The target was a ubiquitin-like domain-containing protein from Prymnesiales.

Target sequence: MSGEDAAAPSDYLRVKRKRTTIFLYAELASDTVHDLRAKVNLITKVPTTDIRFFIDIAGEIALDEHKTLADQKIESDAILYMIYKKEGLEEWEEIDLDSKGAVEGEPQIG

Starting nanobody, numbered sequentially: QVQLVESGGSLVQPGGSLRLSCAASGRTSGIPAMGWFRQAPGKEREFVAAIRWSDGSTNYADSAKGRFTLSRDNTKNTVYLQMNSLKPDDTAVYYCAAEVLYTRGGVQILEDYWGQGTQVTVSS

Co-folded model of the target and the binder:
């Protein structure tokens, strides 16, 4: 039992982009959008300045940069829609999921 | 990384039957679910049927219930869609889809993969 990290976070987000879903653990009461970008950068190596999140599939409601996830009512298992800035351009991707949970329901964590 | 190959699409008469196959290859060690979608010309892609690998449970769109049966080959990453009592409205390109679960840097990632599609045409 020694060597264990701090208690593994039980809260996570489903970060969706194109055909990919990342089950990203988050501390909802303290993490902000900046923290989420840093976590995605560690996984994907996409620069944090090139990452944007939306709450809705239409890409109309972005996360508030100055609130924690909990302060803006993001709960565990919530879906966030993620897009990248197109490389070398001042243009962002459009939200374009290859599937709506292409195969039966949402995958489960834990 | 994962390739899905559909087969079995054909021209059939109304009331006929057809069996579609989809085989997954490549890095397939974690496929929690596979299924079928279809897209008719000028329409959005719609869900048809899916099977969860962990317990074999199936789920069908209302348009497929009672006529289509999804099954799997446990020794292969292959699913079959048996389509009976076909109607002209079933005419579409049928796409196989799979979810693939893997871990990168301690984080679970799910990717959706799609086949290139197989044409089913129901016409006399």

All structures and binding changes were predicted by computer, and none was measured experimentally.

The first mutant combined Asn59→Gly, Arg104→Lys and Leu110→His in the binder. Asn59 in CDR2 had grazed target Glu104. In CDR3, Arg104 had hydrogen-bonded to the backbone of target Ile43, while Leu110 had paired backbones with target Thr21 and lain against target Phe23 and Pro107. These replacements were predicted to hinder binding, so the starting design remained the incumbent, the best so far. The binder shifted and both hydrogen bonds survived, but His110 lost target Pro107, perhaps because a polar ring suited that hydrophobic surface poorly.

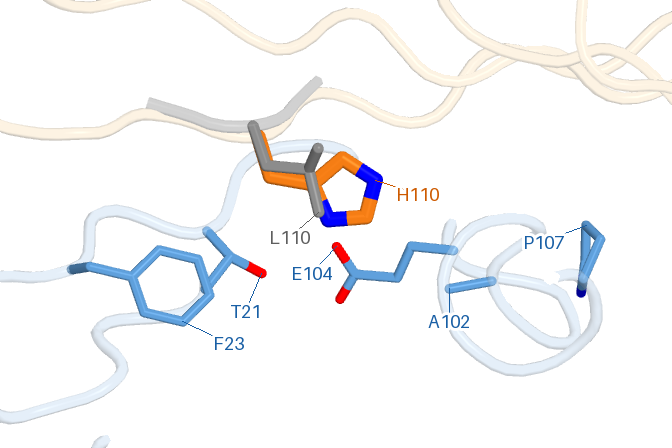
Leu110→His near target Thr21, Phe23 and Pro107, with the old side chain gray, the new one orange and target residues blue. Dashes in these pictures mark polar contacts in a single prediction; the description keeps to bonds found in a majority of the models.

Arg104→Leu, Gln108→Asn and Asp112→Asn all lay in CDR3. Gln108 had paired backbones with target Phe23 and touched target Ile109; Asp112 had paired with target Arg19 and touched target Ser99 and Ala102. The computed outlook was likely neutral, and the incumbent stayed. Both pairings persisted in a shifted pose, while Leu104 met target Ile43 without a hydrogen bond, suggesting that this bond was dispensable.

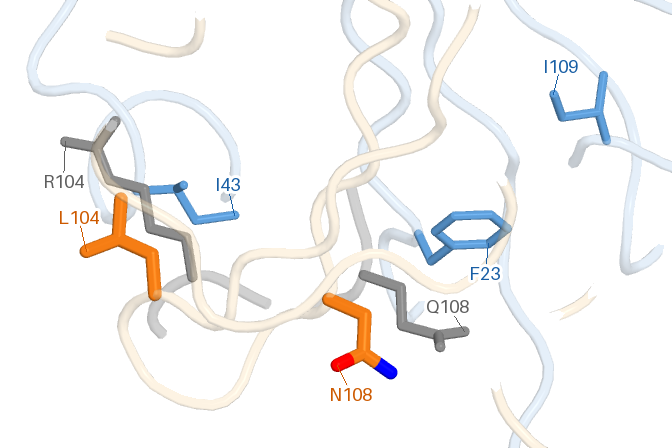
Gln108→Asn and Arg104→Leu near target Phe23, Ile43 and Ile109.

Gly35→Tyr and Arg52→Asn accompanied Asp112→Ile. Gly35 in CDR1 had brushed target Val103, Arg52 in CDR2 had lacked a steady partner, and Asp112 had bonded to target Arg19. The binder's modelled hold was far weaker, and no reliable pose emerged. Tyrosine may have crowded the space left by glycine, but the replacements could not be separated.

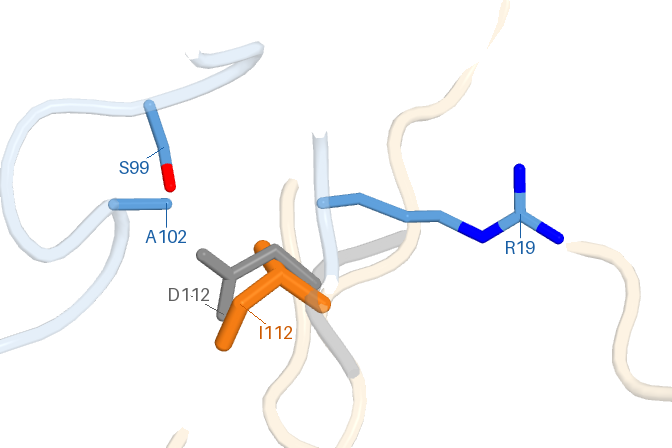
Asp112→Ile overlaid on the earlier pose, near target Arg19, Ser99 and Ala102.

Ile109→Gln, Glu111→Arg and Asp112→Pro altered CDR3, where Ile109 had lightly touched target residues 20–23 and Ile43, and Glu111 had rested on target Thr20. This sequence was predicted to bind much more loosely. Its placement was uncertain. Proline lacks an amide hydrogen and could have disrupted the backbone pairing with target Arg19, although either other replacement might also have contributed.

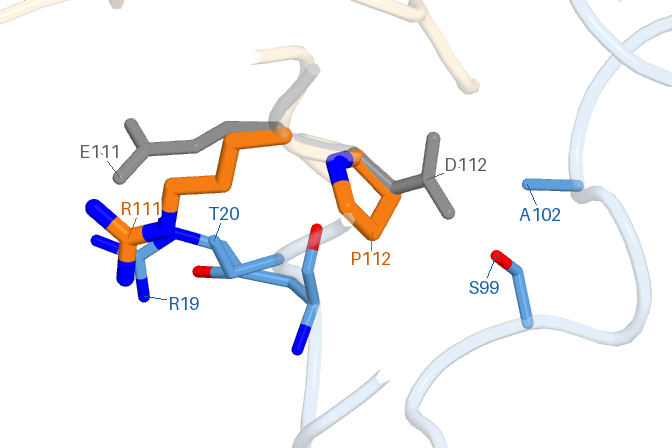
Asp112→Pro and Glu111→Arg overlaid on the earlier pose, near target Arg19, Thr20 and Ser99.

Gly35→Arg, Leu110→Ile and Tyr113→Pro replaced residues that had contacted target Val103, Phe23 and Arg19, respectively, the first and last only faintly. The modelled complex was far less stable and had no dependable arrangement. A bulky charge at position 35 and a proline beside the paired CDR3 segment were both plausible causes.

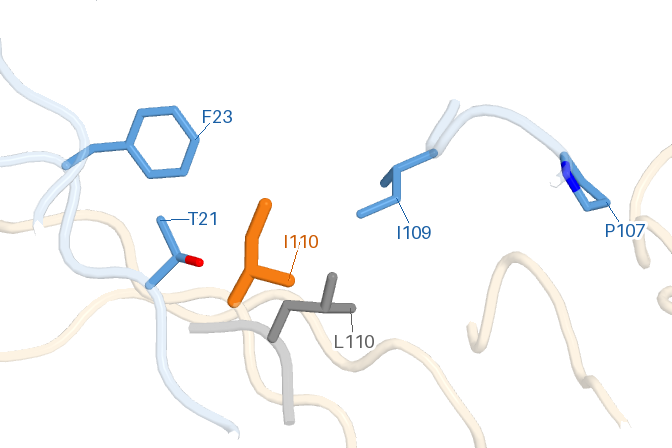
Leu110→Ile near target Thr21, Phe23 and Pro107.

Leu110→Phe alone changed the binder side chain lying against target Phe23 and Pro107. The mutant was expected to bind much worse. It could not be placed with confidence, suggesting that a rigid aromatic ring did not fit where leucine had.

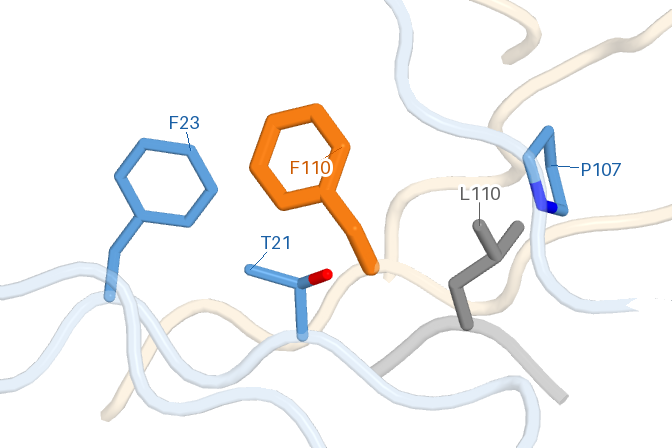
Leu110→Phe near target Thr21, Phe23 and Pro107.

Ile109→Val removed one methyl group from the binder residue that had skimmed target residues 20–23 and Ile43. It was predicted to hinder binding severely. Val109 no longer reached target Phe23 or Ile43, and binder Asp112 lost target Ala102. Isoleucine's light contacts apparently mattered more than their extent implied.

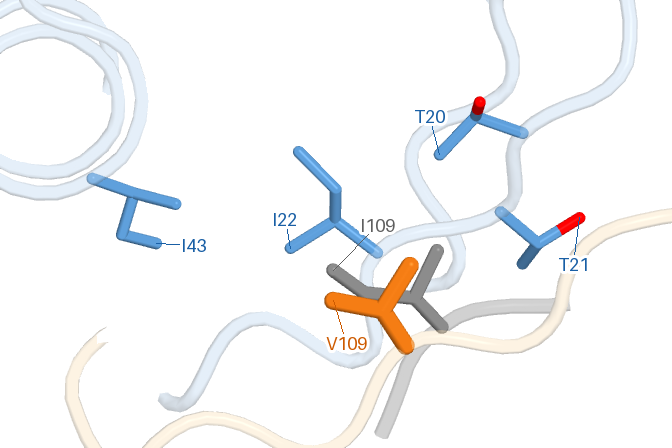
Ile109→Val near target Thr20, Thr21, Ile22 and Ile43.

Glu111→Met removed the binder carboxylate beside target Thr20. The computed outlook was strongly negative. Met111 still touched that threonine, but the binder moved, its Glu99 losing target Val103 and its Asp112 losing target Ala102. An acidic group may have been preferable near the target's basic Arg19.

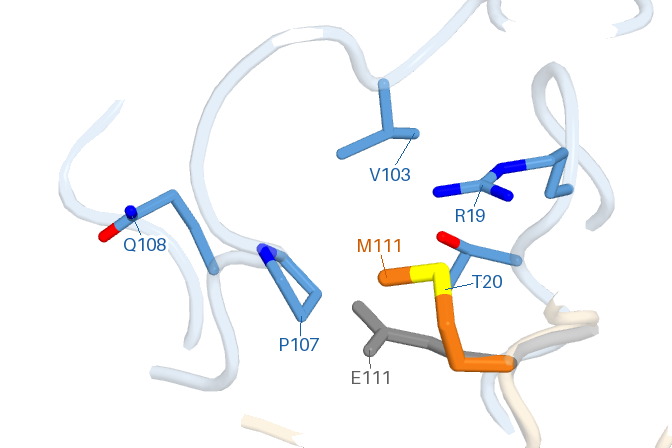
Glu111→Met near target Arg19 and Thr20, with the old binder overlaid on the new pose.

Arg52→Pro, Leu110→Val and Asp112→Glu changed one residue without a steady contact and two that had paired with target Thr21 and Arg19. The predicted hold was far weaker, with no trustworthy pose. Proline might have distorted CDR2, or valine might have been too short to cover target Phe23.

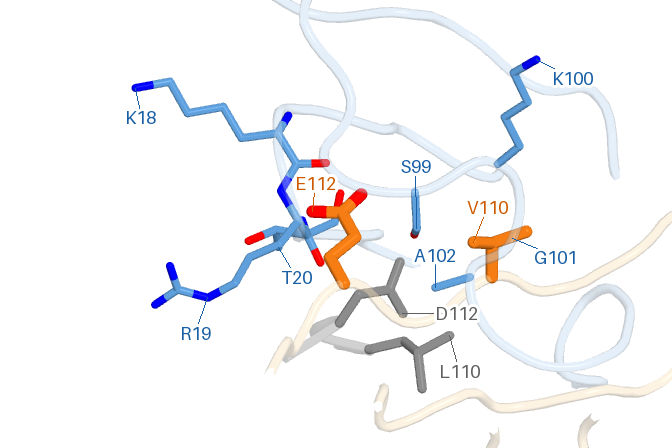
Leu110→Val and Asp112→Glu overlaid on the earlier pose, near target Arg19, Thr20, Ser99 and Ala102.

Ile109→Leu kept the size of the binder side chain near target Ile22 and Ile43 but moved its branch. This sequence was computed to bind far more loosely, and its position was unresolved. Together with the valine result, this pointed to a need for isoleucine's particular shape.

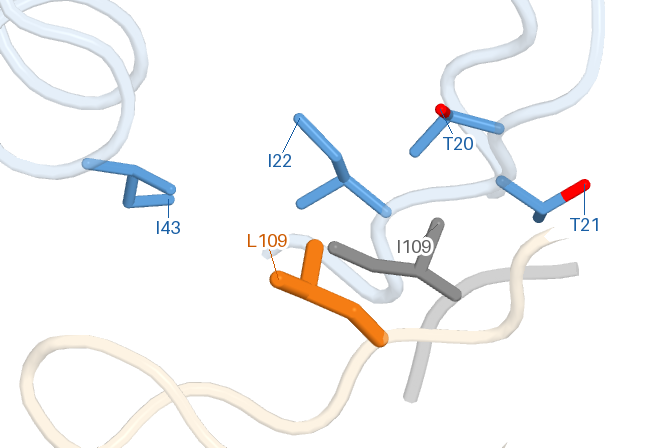
Ile109→Leu near target Thr20, Thr21, Ile22 and Ile43.

Gln108→Arg added charge to the binder residue touching target Phe23 and Ile109. The modelled complex was about equally stable, and the incumbent was kept. The pose shifted and Arg108 lost target Ile109, but its backbone pairing with target Phe23 remained, which probably explained the tolerance.

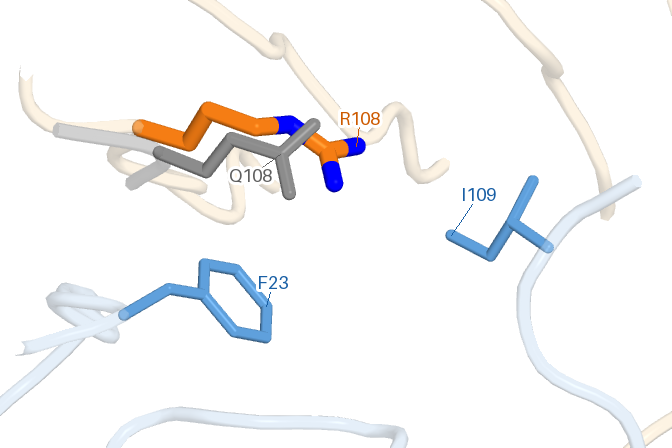
Gln108→Arg near target Phe23 and Ile109.

Ala97→Trp enlarged a residue at the base of CDR3 that had only grazed target Ala102 and Val103. The mutant was predicted to bind better and became the incumbent. In a shifted pose, Trp97 lay against target Val103, while binder Glu99 lost that contact and Asp112 lost target Ala102. The indole probably gave the valine a broader hydrophobic surface.

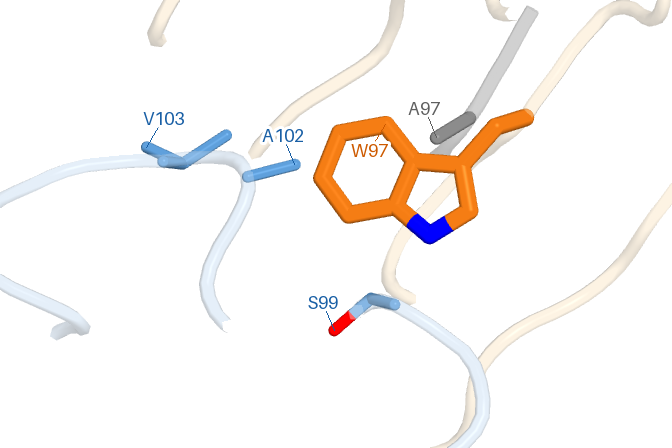
Ala97→Trp near target Ser99, Ala102 and Val103.

Leu110→Phe was then tested in the Trp97 background, where the leucine had paired with target Thr21 and touched target Phe23. It was predicted to hinder binding greatly. Again no credible pose was obtained, so the ring seemed a poor fit in either background.

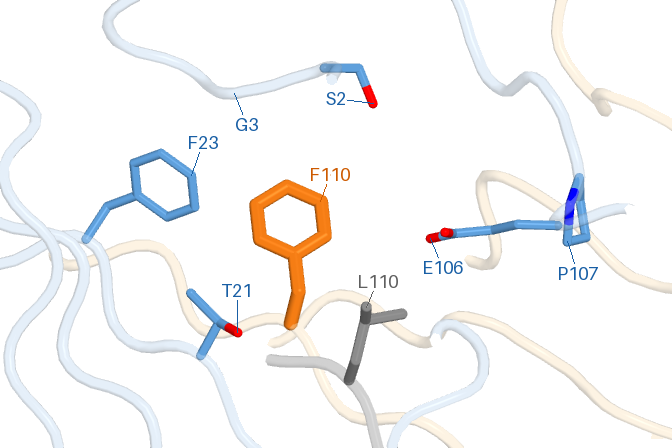
Leu110→Phe near target Thr21, Phe23, Glu106 and Pro107.

Asp112→Glu lengthened a binder residue that, in the incumbent, had bonded to target Arg19 and sat near the like-charged target Asp98. The computed outlook was likely positive, and the replacement was carried forward. Glu112 remained near that aspartate and kept the backbone pairing, but added a hydrogen bond to target Ser99, presumably through its longer reach. Binder Phe37 and Phe47 gained contact with target Val103. The earlier poor result with Glu112 may therefore have reflected its companion replacements or the absence of Trp97.

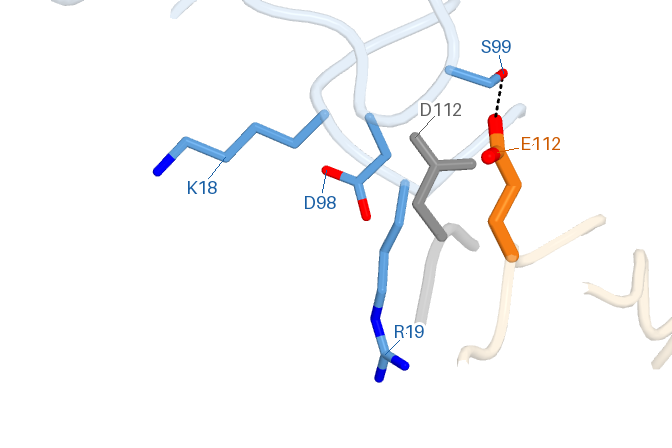
Asp112→Glu near target Lys18, Arg19, Asp98 and Ser99.

Arg52→Lys exchanged basic residues at a CDR2 position that had brushed target Pro107. The modelled hold was essentially unchanged, and the incumbent stayed. Lys52 had no steady partner, consistent with a peripheral role.

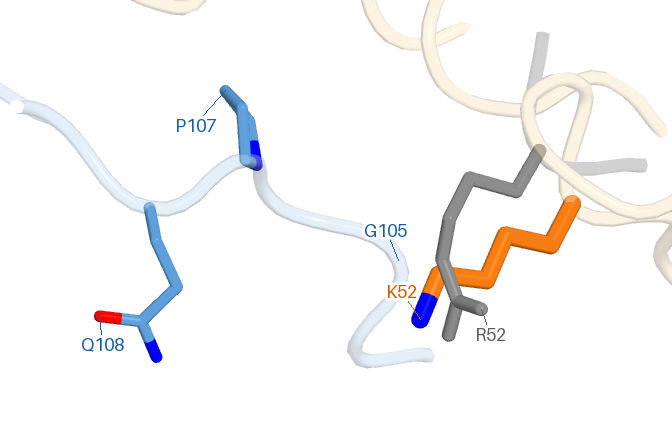
Arg52→Lys near target Gly105, Pro107 and Gln108.

Pro32→Val, Arg52→Lys and Gln108→Lys were combined. Pro32 in CDR1 had made no steady contact, Arg52 had grazed target Pro107, and Gln108 had paired with target Phe23. This sequence was predicted to bind more tightly, and all three replacements entered the incumbent. Lys108 added contact with target Ile109, binder Glu111 reached target Arg19, and Val32 stayed clear of the target. Lys52 alone had been neutral, so the gain probably involved Val32, Lys108 or the combination.

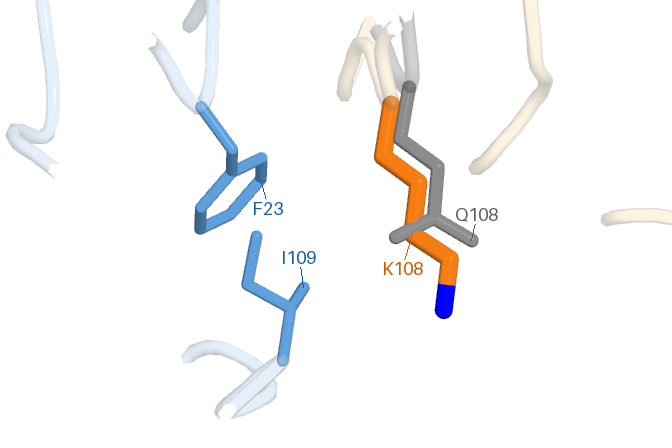
Gln108→Lys near target Phe23 and Ile109.

Gly106→Phe, Ile109→Val and Leu110→Ile altered CDR3. Gly106 had skimmed target Tyr25, Ile109 had reached target Phe23 and Ile43, and Leu110 had covered target Phe23, Glu106 and Pro107. The modelled complex was less stable, and the mutant was dropped. Phe106 added no firm contact, Val109 fell short of target Phe23 and Ile43, and Ile110 lost target Pro107, suggesting poorer hydrophobic packing.

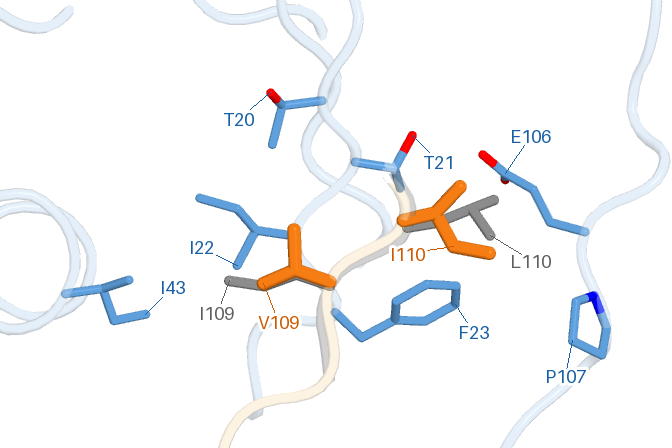
Leu110→Ile and Ile109→Val near target Thr21, Phe23, Ile43 and Pro107.

Glu99→Ile removed a CDR3 charge that had lain close to the like-charged target Glu106. The mutant was expected to bind worse and was not kept. Ile99 touched that glutamate, while binder Phe37 lost target Val103. The contacts did not clearly explain why relieving the apparent repulsion was unfavorable.

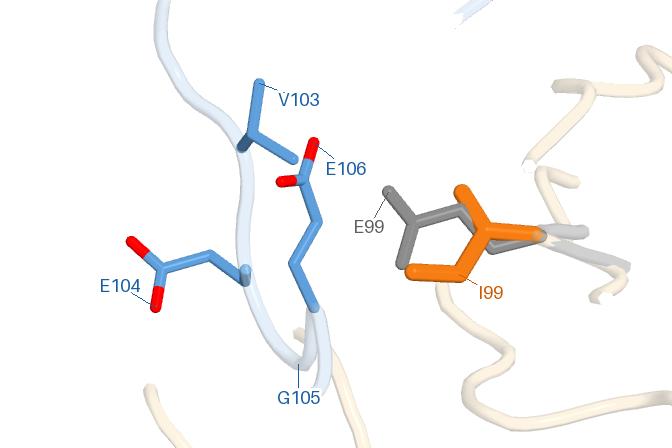
Glu99→Ile near target Val103, Glu104, Gly105 and Glu106.

The best design carried Pro32→Val, Arg52→Lys, Ala97→Trp, Gln108→Lys and Asp112→Glu. It was predicted to bind far better than the starting nanobody, through a confidently modelled interface.

Final sequence: QVQLVESGGSLVQPGGSLRLSCAASGRTSGIVAMGWFRQAPGKEREFVAAIKWSDGSTNYADSAKGRFTLSRDNTKNTVYLQMNSLKPDDTAVYYCWAEVLYTRGGVKILEEYWGQGTQVTVSS

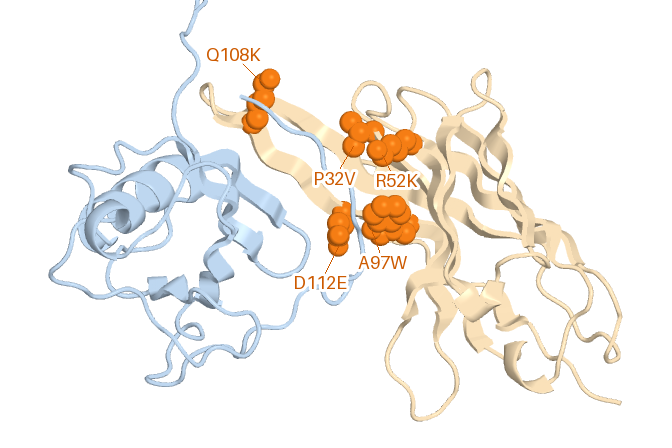
The final complex, with the target pale blue, the binder pale orange and side chains differing from the start as orange spheres.

Overall, the predictions favored a CDR3 running along the edge of the target's sheet, with binder positions 108, 110 and 112 pairing backbones with target Phe23, Thr21 and Arg19. Within this binder segment, they favored isoleucine at 109, leucine at 110 against target Phe23 and Pro107, glutamate at 111 beside target Arg19 and Thr20, and glutamate at 112 reaching target Ser99. Position 108 accepted several polar side chains. Nearby, binder Val107 and Arg104 engaged target Ile43, while the aromatic Trp97, Phe37 and Trp114 met the target loop from Asp98 to Val103.

The predictions argued against reshaping binder residues 109 and 110, even conservatively, and against hydrophobic replacements for Glu99 or Glu111. Bulky residues at 35 and prolines at 52, 112 or 113 also appeared only in much weaker predicted binders, although none was tested alone.